Biochemist: This site mixes oily side chains with charged arginines and exposed backbone, so a binder has to cover the first while satisfying the others. The target is a bacterial ferrous iron transporter FeoA-like domain-containing protein, and the binder is a nanobody.

Target sequence: MMALAFGRPGEEFEVAELRGGRGFIRRLSEMGIYPGVKLSIVSNQGFGPIILAINSTRIGIGRGMAMKIIVKPLKTKEEIP

Starting nanobody, numbered sequentially rather than by an antibody scheme: QVQLQESGGGSVQAGGSLRLSCVASGSISRIYLMDWYRQAPGKQRELVAGIIDSGSANYGDFVKGRFTISRDNAKNTVYLQMDSLKPEDTAVYYCAALIPAESWLYKDYWGHGTQVTVSS

Predicted complex (target, then binder):
């Protein structure tokens, strides 16, 4: 498991845990971010917000707050030839 | 409330040029990212170009140097200069912006789209 802040563009994740106060958790839930949700990284340039995609919507998250979003990588199913 | 309005779309012959504009209006303190997406019928929406407030730009692979994005921060306006247009560029072009809502949260805003049609 890792912090969302370290995700790379194109990688997909599942939200495992939100390590913030009640207001942080509530606000993210309103935006569709809660444990079990799948998301992907659109952009992470090491500065500015981390841009992620959920369904057809983009959301920018400040890097400090992205450290509080704990995710697990989704493995691409291996196709057997 | 933020509104994005595209303009400059239309019909041109293959090899022609168009310049799209998008103006963001409303209660806006600062826009971080402005970008252009396009969507042809039956296809998924795809990134054409994006530009952040510092002027750093990126482009979709299919652009291949034919399009140029620029922005005027004072006017909250983004432009897309499209040259060497091909029939494959026919799509609805959407302006999008990522705008701070809180110190740590940026919300996505989208325009209504402008049609670009490129004839053989």
């Amino acid at each position: 498991m890792m912090a969302l802040a370290f995700g790379r563009p194109g990688e997909e994740f599942e939200v495992a845990e939100l390590r913030g106060g009640r207001g942080f958790i509530r606000r993210l839930s309103e935006m569709g971010i809660y444990p079990g949700v799948k998301l992907s990284i659109v952009s992470n340039q090491g500065f500015g917000p981390i841009i992620l995609a959920i369904n057809s919507t983009r959301i920018g998250i400040g890097r400090g707050m992205a450290m509080k979003i704990i995710v697990k990588p989704l493995k691409t199913k291996e196709e057997i030839p | 409330q933020v509104q994005l309005q595209e303009s400059g779309g239309g019909s041109v012959q293959a090899g022609g040029s168009l310049r799209l504009s998008c103006v963001a209006s409303g209660s806006i303190s600062r826009i971080y990212l402005m970008d252009w997406y396009r969507q042809a019928p039956g296809k998924q929406r795809e990134l054409v170009a994006g530009i952040i407030d510092s002027g750093s730009a990126n482009y979709g692979d299919f652009v291949k140097g034919r399009f140029t994005i620029s922005r005027d921060n004072a006017k909250n306006t983004v432009y897309l200069q499209m040259d060497s247009l091909k029939p494959e560029d026919t799509a609805v072009y959407y302006c999008a912006a990522l705008i701070p809502a809180e110190s740590w949260l940026y919300k996505d805003y989208w325009g209504h789209g402008t049609q670009v049609t490129v004839s053989s």

Structural biologist: Every structure and outcome here is computed; nothing has been measured. Each variant is made from the reference, the best design so far, and compared with it.

Biochemist: What do W104→M and D108→R do in the nanobody's CDR3?

Structural biologist: The variant ranks lower. In the reference, W104 lies against the target's F24, R27, L28 and M65, with a backbone hydrogen bond to G62. D108 forms a salt bridge with target R58 and hydrogen-bonds to its backbone. The variant has no reliable pose; losing the ring or setting arginine against arginine could each be responsible.

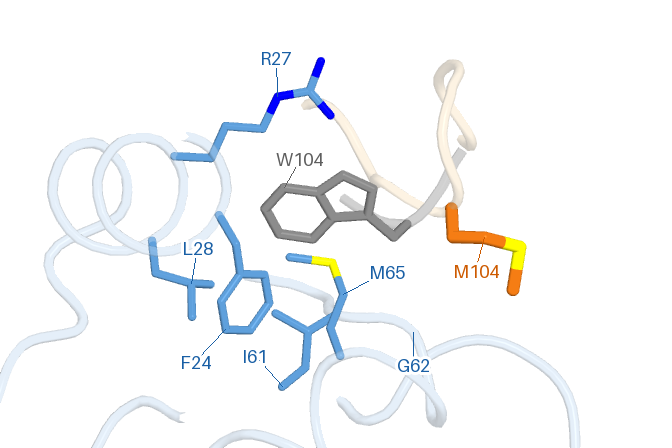
W104→M near target F24, R27, L28 and M65, with the old side chain gray, the new one orange and target residues blue. In every panel, a dashed line is a polar contact in that particular model; the discussion ignores those that don't recur across predictions.

Biochemist: And W104→E with D108→F?

Structural biologist: Predicted affinity decreases sharply, with no dependable placement. A charge replaces the ring on a largely oily patch, while target R58 loses an acidic partner. Both look unfavorable, but their effects cannot be separated.

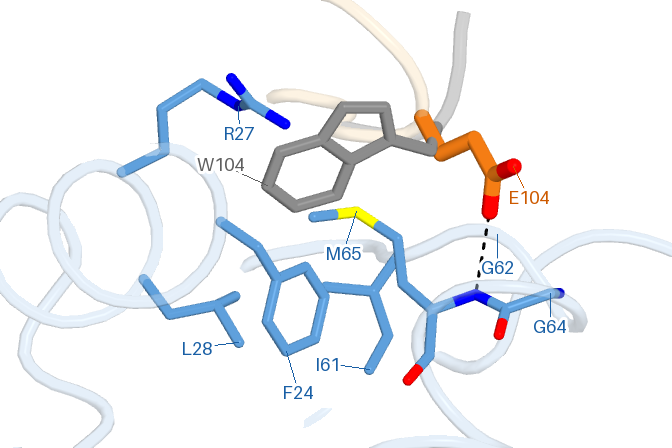
W104→E beside target F24, R27, L28 and M65.

Biochemist: What about S54→G in CDR2?

Structural biologist: The ranking is essentially unchanged, and the reference stays. Neither residue keeps a steady contact with the target.

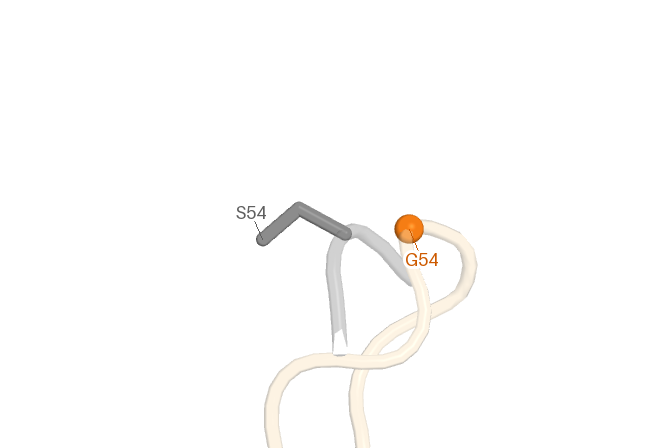
S54→G, with no target residue close enough to draw.

Biochemist: How do L105→Y and D108→W fare in CDR3?

Structural biologist: The modelled interface deteriorates greatly. L105 rests on the target's helical R27 and M31, where tyrosine may be too bulky, and tryptophan at 108 cannot form the salt bridge. With no trustworthy pose, both explanations remain inferences.

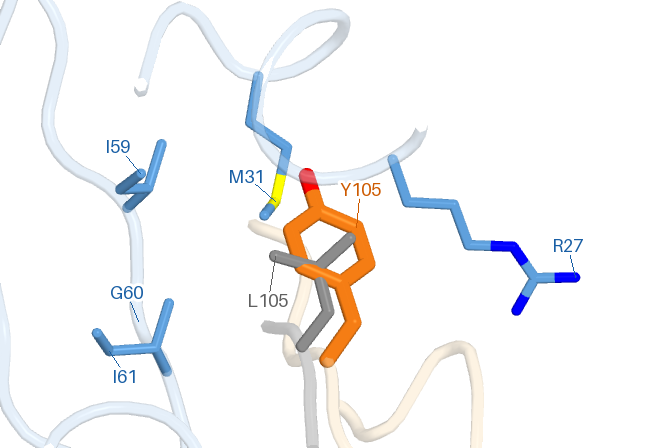
L105→Y near target R27, M31 and I59.

Biochemist: And W104→F alone?

Structural biologist: It is less likely to bind, by the model, and its placement is uncertain. This isolates position 104: an aromatic ring alone is insufficient. Tryptophan's larger surface probably covers the patch around target F24, L28 and M65 better.

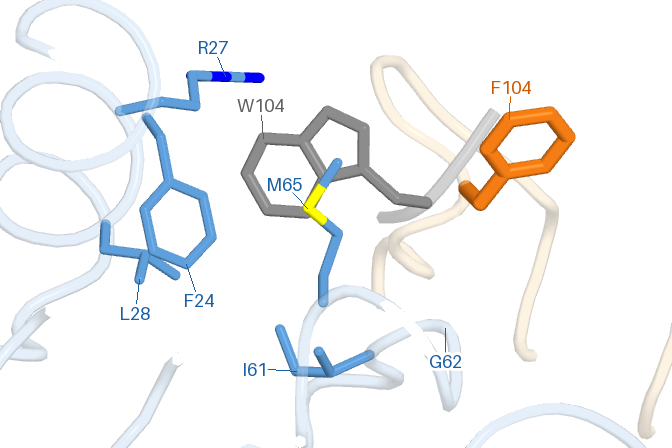
W104→F laid onto the reference's pose, near target F24, L28 and M65.

Biochemist: What does A57→T do in CDR2?

Structural biologist: Predicted affinity holds about level, so the alanine stays. The position has no lasting target contact before or after.

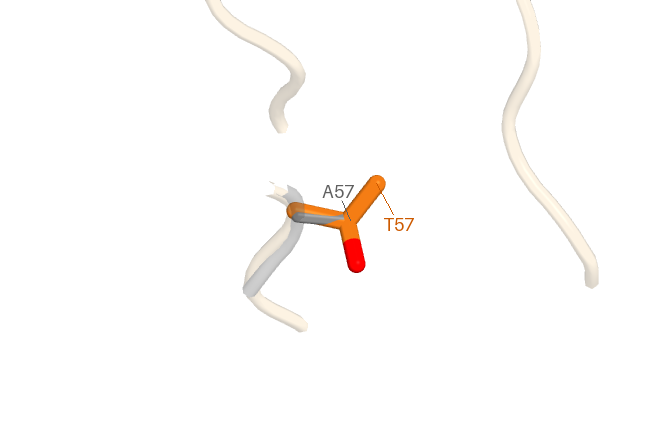
A57→T, with no target residue within drawing range.

Biochemist: Next, W104→S with L105→V?

Structural biologist: This ranks far lower, and the model cannot settle on a pose. Both side chains shrink, presumably uncovering the target's helical surface from F24 to M31.

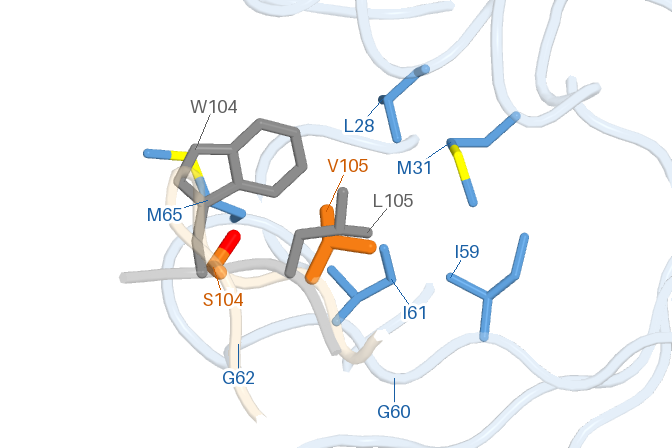
W104→S and L105→V laid onto the reference's pose, near target L28, M31, I61 and M65.

Biochemist: What happens with L33→W in CDR1?

Structural biologist: Predicted affinity decreases steeply. L33 only grazes target I51 and R58, yet the variant has no convincing pose. The position may have tight shape requirements that those light contacts do not reveal.

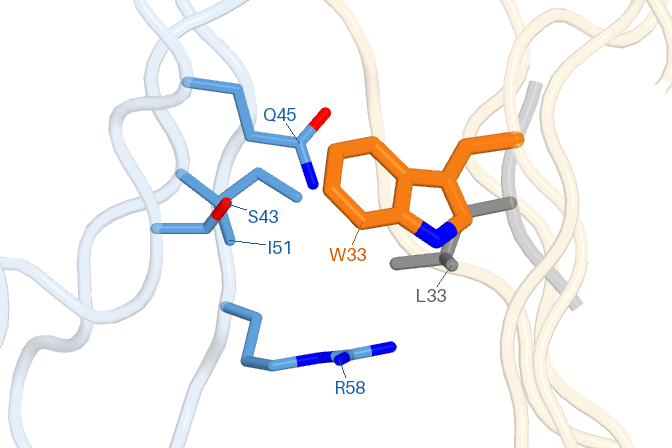
L33→W near target Q45, I51 and R58.

Biochemist: And A96→P with L98→T, early in CDR3?

Structural biologist: The variant is much less likely to bind, by the model, and cannot be placed reliably. A96 brushes target R58, and L98 sits against I51. Proline could distort the backbone, while threonine offers less hydrophobic surface; either might matter.

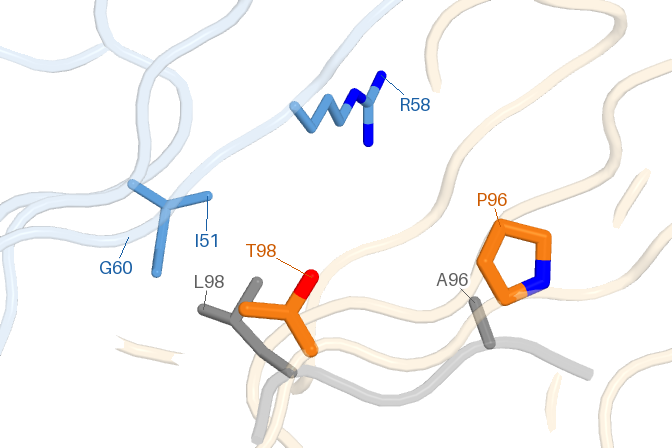
A96→P and L98→T near target I51, R58 and G60.

Biochemist: What about D108→E?

Structural biologist: The modelled interface improves, and this becomes the reference. Glutamate keeps the packing, salt bridge and backbone hydrogen bond with target R58. The nanobody's framework Y37, already hydrogen-bonded to that arginine, now packs against it too. The extra methylene may let these side chains fit together more comfortably.

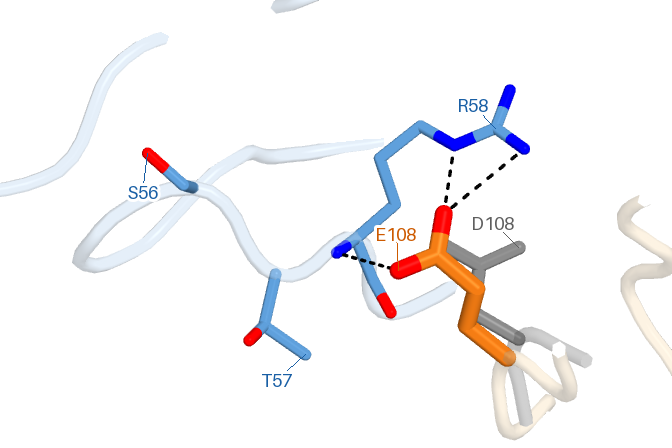
D108→E beside target S56, T57 and R58.

Biochemist: How does L33→I compare?

Structural biologist: It ranks far lower, with no dependable pose. Leucine's faint contacts with target I51 and R58 do not explain that. Since both an isomer and the larger tryptophan fare badly, leucine's particular shape seems important, perhaps for the nanobody's own packing.

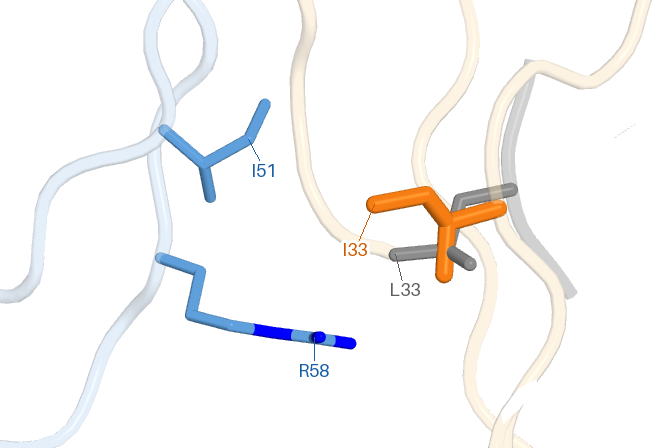
L33→I near target I51 and R58.

Biochemist: And the nanobody's R30→K in CDR1 with N58→T in CDR2?

Structural biologist: Predicted affinity decreases. Neither position touches the target steadily in either design, so the contacts offer no explanation.

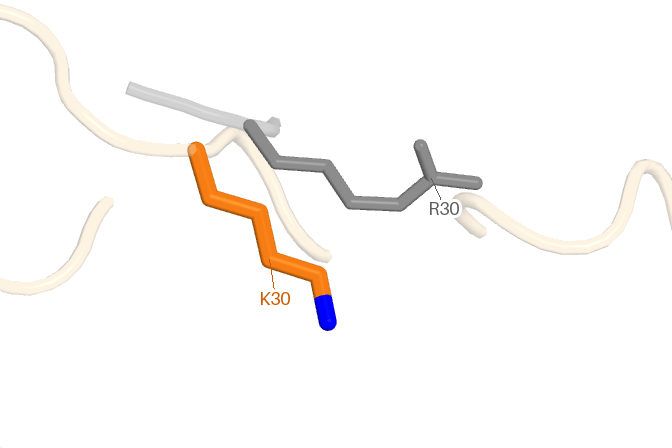
R30→K, with no target residue near enough to show.

Biochemist: What about R30→K with P100→L in CDR3?

Structural biologist: The variant ranks far higher, and both replacements enter the reference. Neither position makes a steady target contact, before or after. Elsewhere, the nanobody's Y32 adds target I51 to its contact with P49, and W104 reaches target I61. Removing proline might let CDR3 settle better, but neither replacement appears alone, so the credit belongs to the pair.

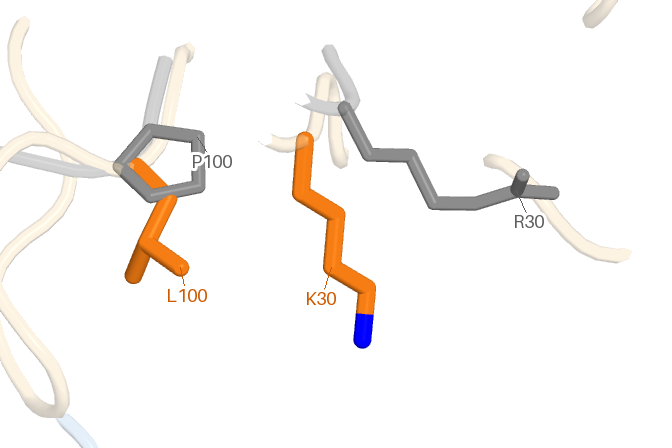
R30→K and P100→L, with no target residue close enough to draw.

Biochemist: And N58→F on the nanobody?

Structural biologist: It ranks about the same and is not kept. Like the asparagine, the phenylalanine finds no steady partner on the target.

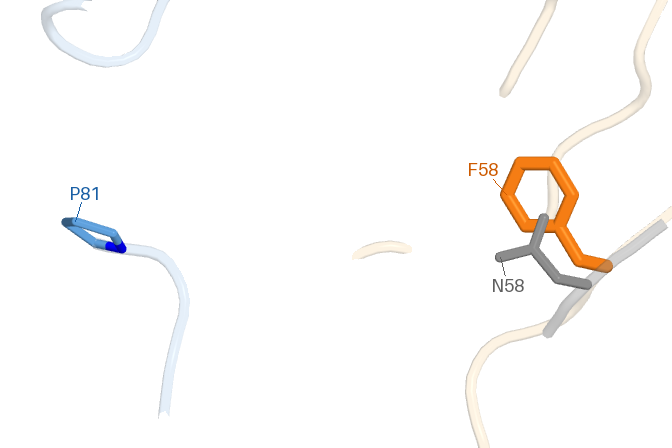
Nanobody N58→F near target P81.

Biochemist: What does Y32→L do in CDR1?

Structural biologist: The modelled interface deteriorates. Leucine still touches target P49 and I51, and the nanobody's L98 gains target I59, but W104 loses I61. A broad, flat ring may seat the nanobody better than a branched side chain.

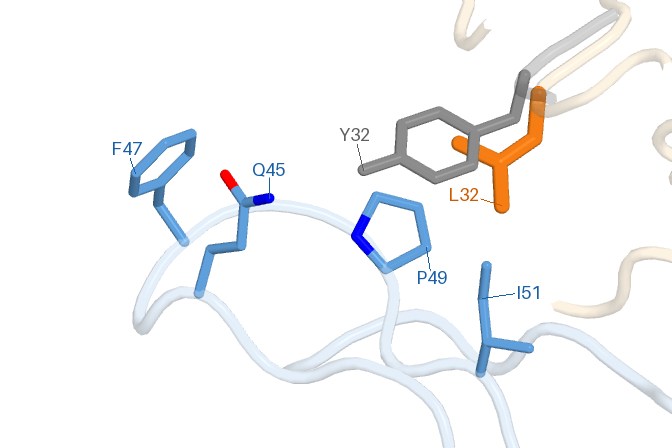
Y32→L near target F47, P49 and I51.

Biochemist: How about Y32→F with E102→D in CDR3?

Structural biologist: Predicted affinity hardly moves, and the reference stands. Phenylalanine keeps the contacts with target P49 and I51. Aspartate keeps the salt bridge to target R27, though it loses glutamate's packing there. The hydroxyl and the longer acid both seem dispensable, unless their effects cancel.

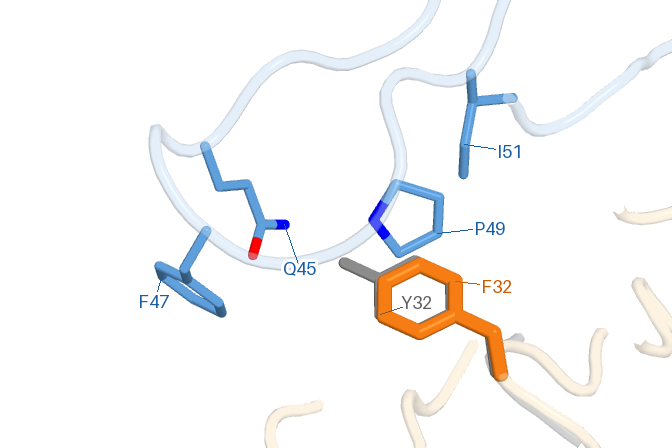
Y32→F near target F47, P49 and I51.

Biochemist: And Y32→H?

Structural biologist: That ranks lower. Histidine also touches target P49 and I51, so the contacts alone do not account for it. Its smaller, more polar ring probably suits these nonpolar partners less well than tyrosine or phenylalanine.

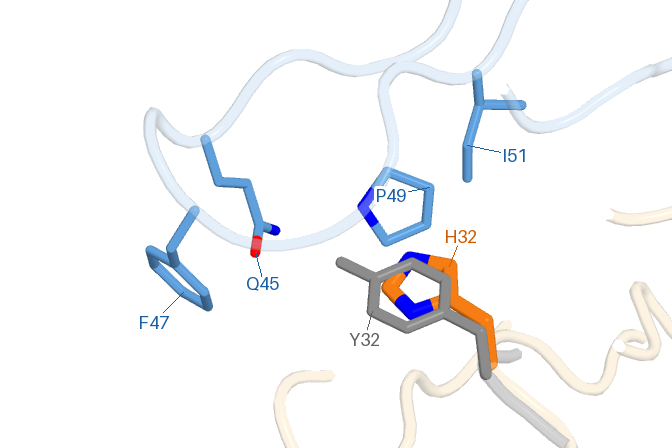
Y32→H near target F47, P49 and I51.

Biochemist: What follows from Y106→Q with E108→W in CDR3?

Structural biologist: The modelled interface deteriorates badly, leaving no reliable pose. In the reference, Y106 lies over target P49 and G60 and pairs its backbone with that of G60. Glutamine could keep the hydrogen bond but lacks the ring, while tryptophan removes a salt bridge to target R58. Either loss could contribute.

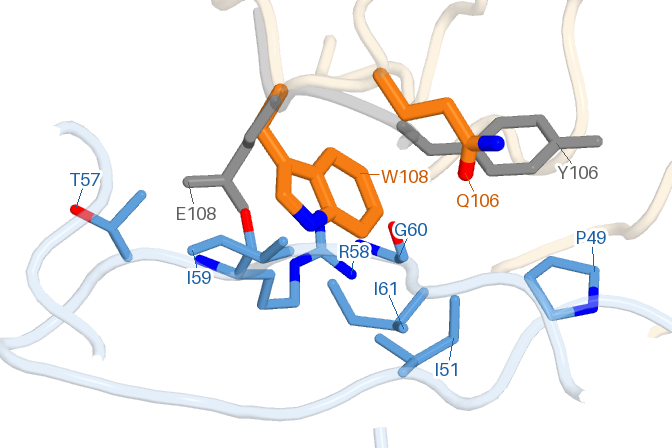
Y106→Q and E108→W laid onto the reference's pose, near target P49, R58 and G60.

Biochemist: And the nanobody's N58→M with Y106→T?

Structural biologist: By the model, it is far less likely to bind, and its position is unresolved. Nanobody position 58 has no steady contact and tolerates phenylalanine, so losing the ring over target P49 and G60 is the likelier cause, though this variant does not isolate it.

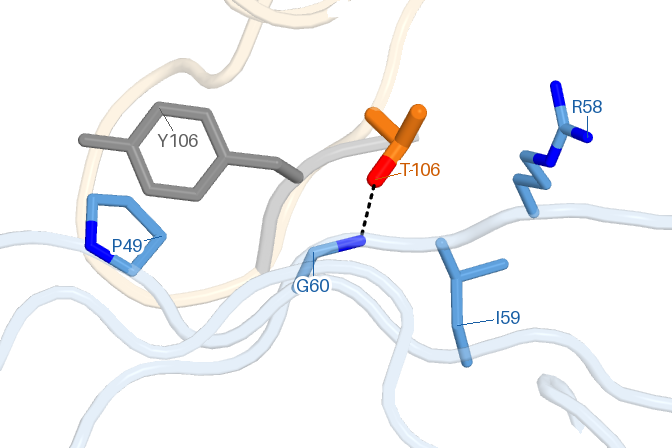
Y106→T near target P49, R58, I59 and G60.

Biochemist: Which design is best overall?

Structural biologist: The one carrying D108→E, R30→K and P100→L. It ranks far higher than the start, with a confidently predicted interface.

Final nanobody: QVQLQESGGGSVQAGGSLRLSCVASGSISKIYLMDWYRQAPGKQRELVAGIIDSGSANYGDFVKGRFTISRDNAKNTVYLQMDSLKPEDTAVYYCAALILAESWLYKEYWGHGTQVTVSS

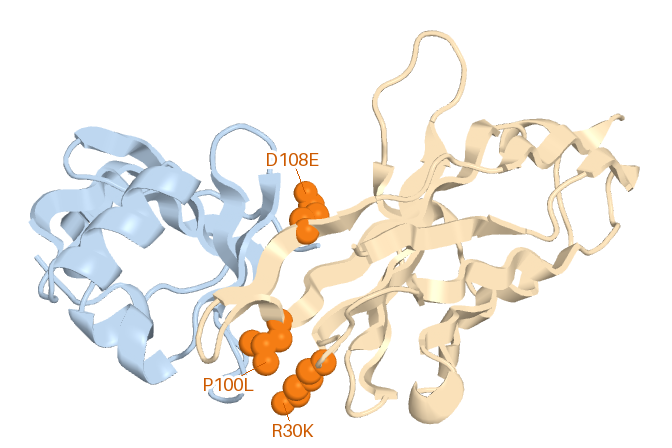
The final complex, with the target pale blue, the nanobody pale orange and side chains that differ from the start as orange spheres.

Biochemist: So what does this target want from a binder?

Structural biologist: The predictions favor a CDR3 that hydrogen-bonds to the target's backbone at G60 and G62 while covering the nonpolar surface around them. That means tryptophan at nanobody position 104 against target F24, L28, I61 and M65, leucine at 105 against R27 and M31, and tyrosine at 106 over P49. Around target I51, they favor leucines at nanobody 33 and 98, and tyrosine or probably phenylalanine at 32.

The target's arginines pair with acids: R58 with the nanobody's D35 and E108, supported by Y37, and R27 with glutamate or aspartate at 102. Glutamate ranks above aspartate at 108. K30 and L100 are favored together, despite lacking steady contacts.

The predictions argue against shrinking W104, reshaping L33, or putting leucine or histidine at 32. Variants lacking the acid at 108 or the ring at 106 also rank lower, though each carries a second replacement. The CDR2 replacements offer no predicted gain.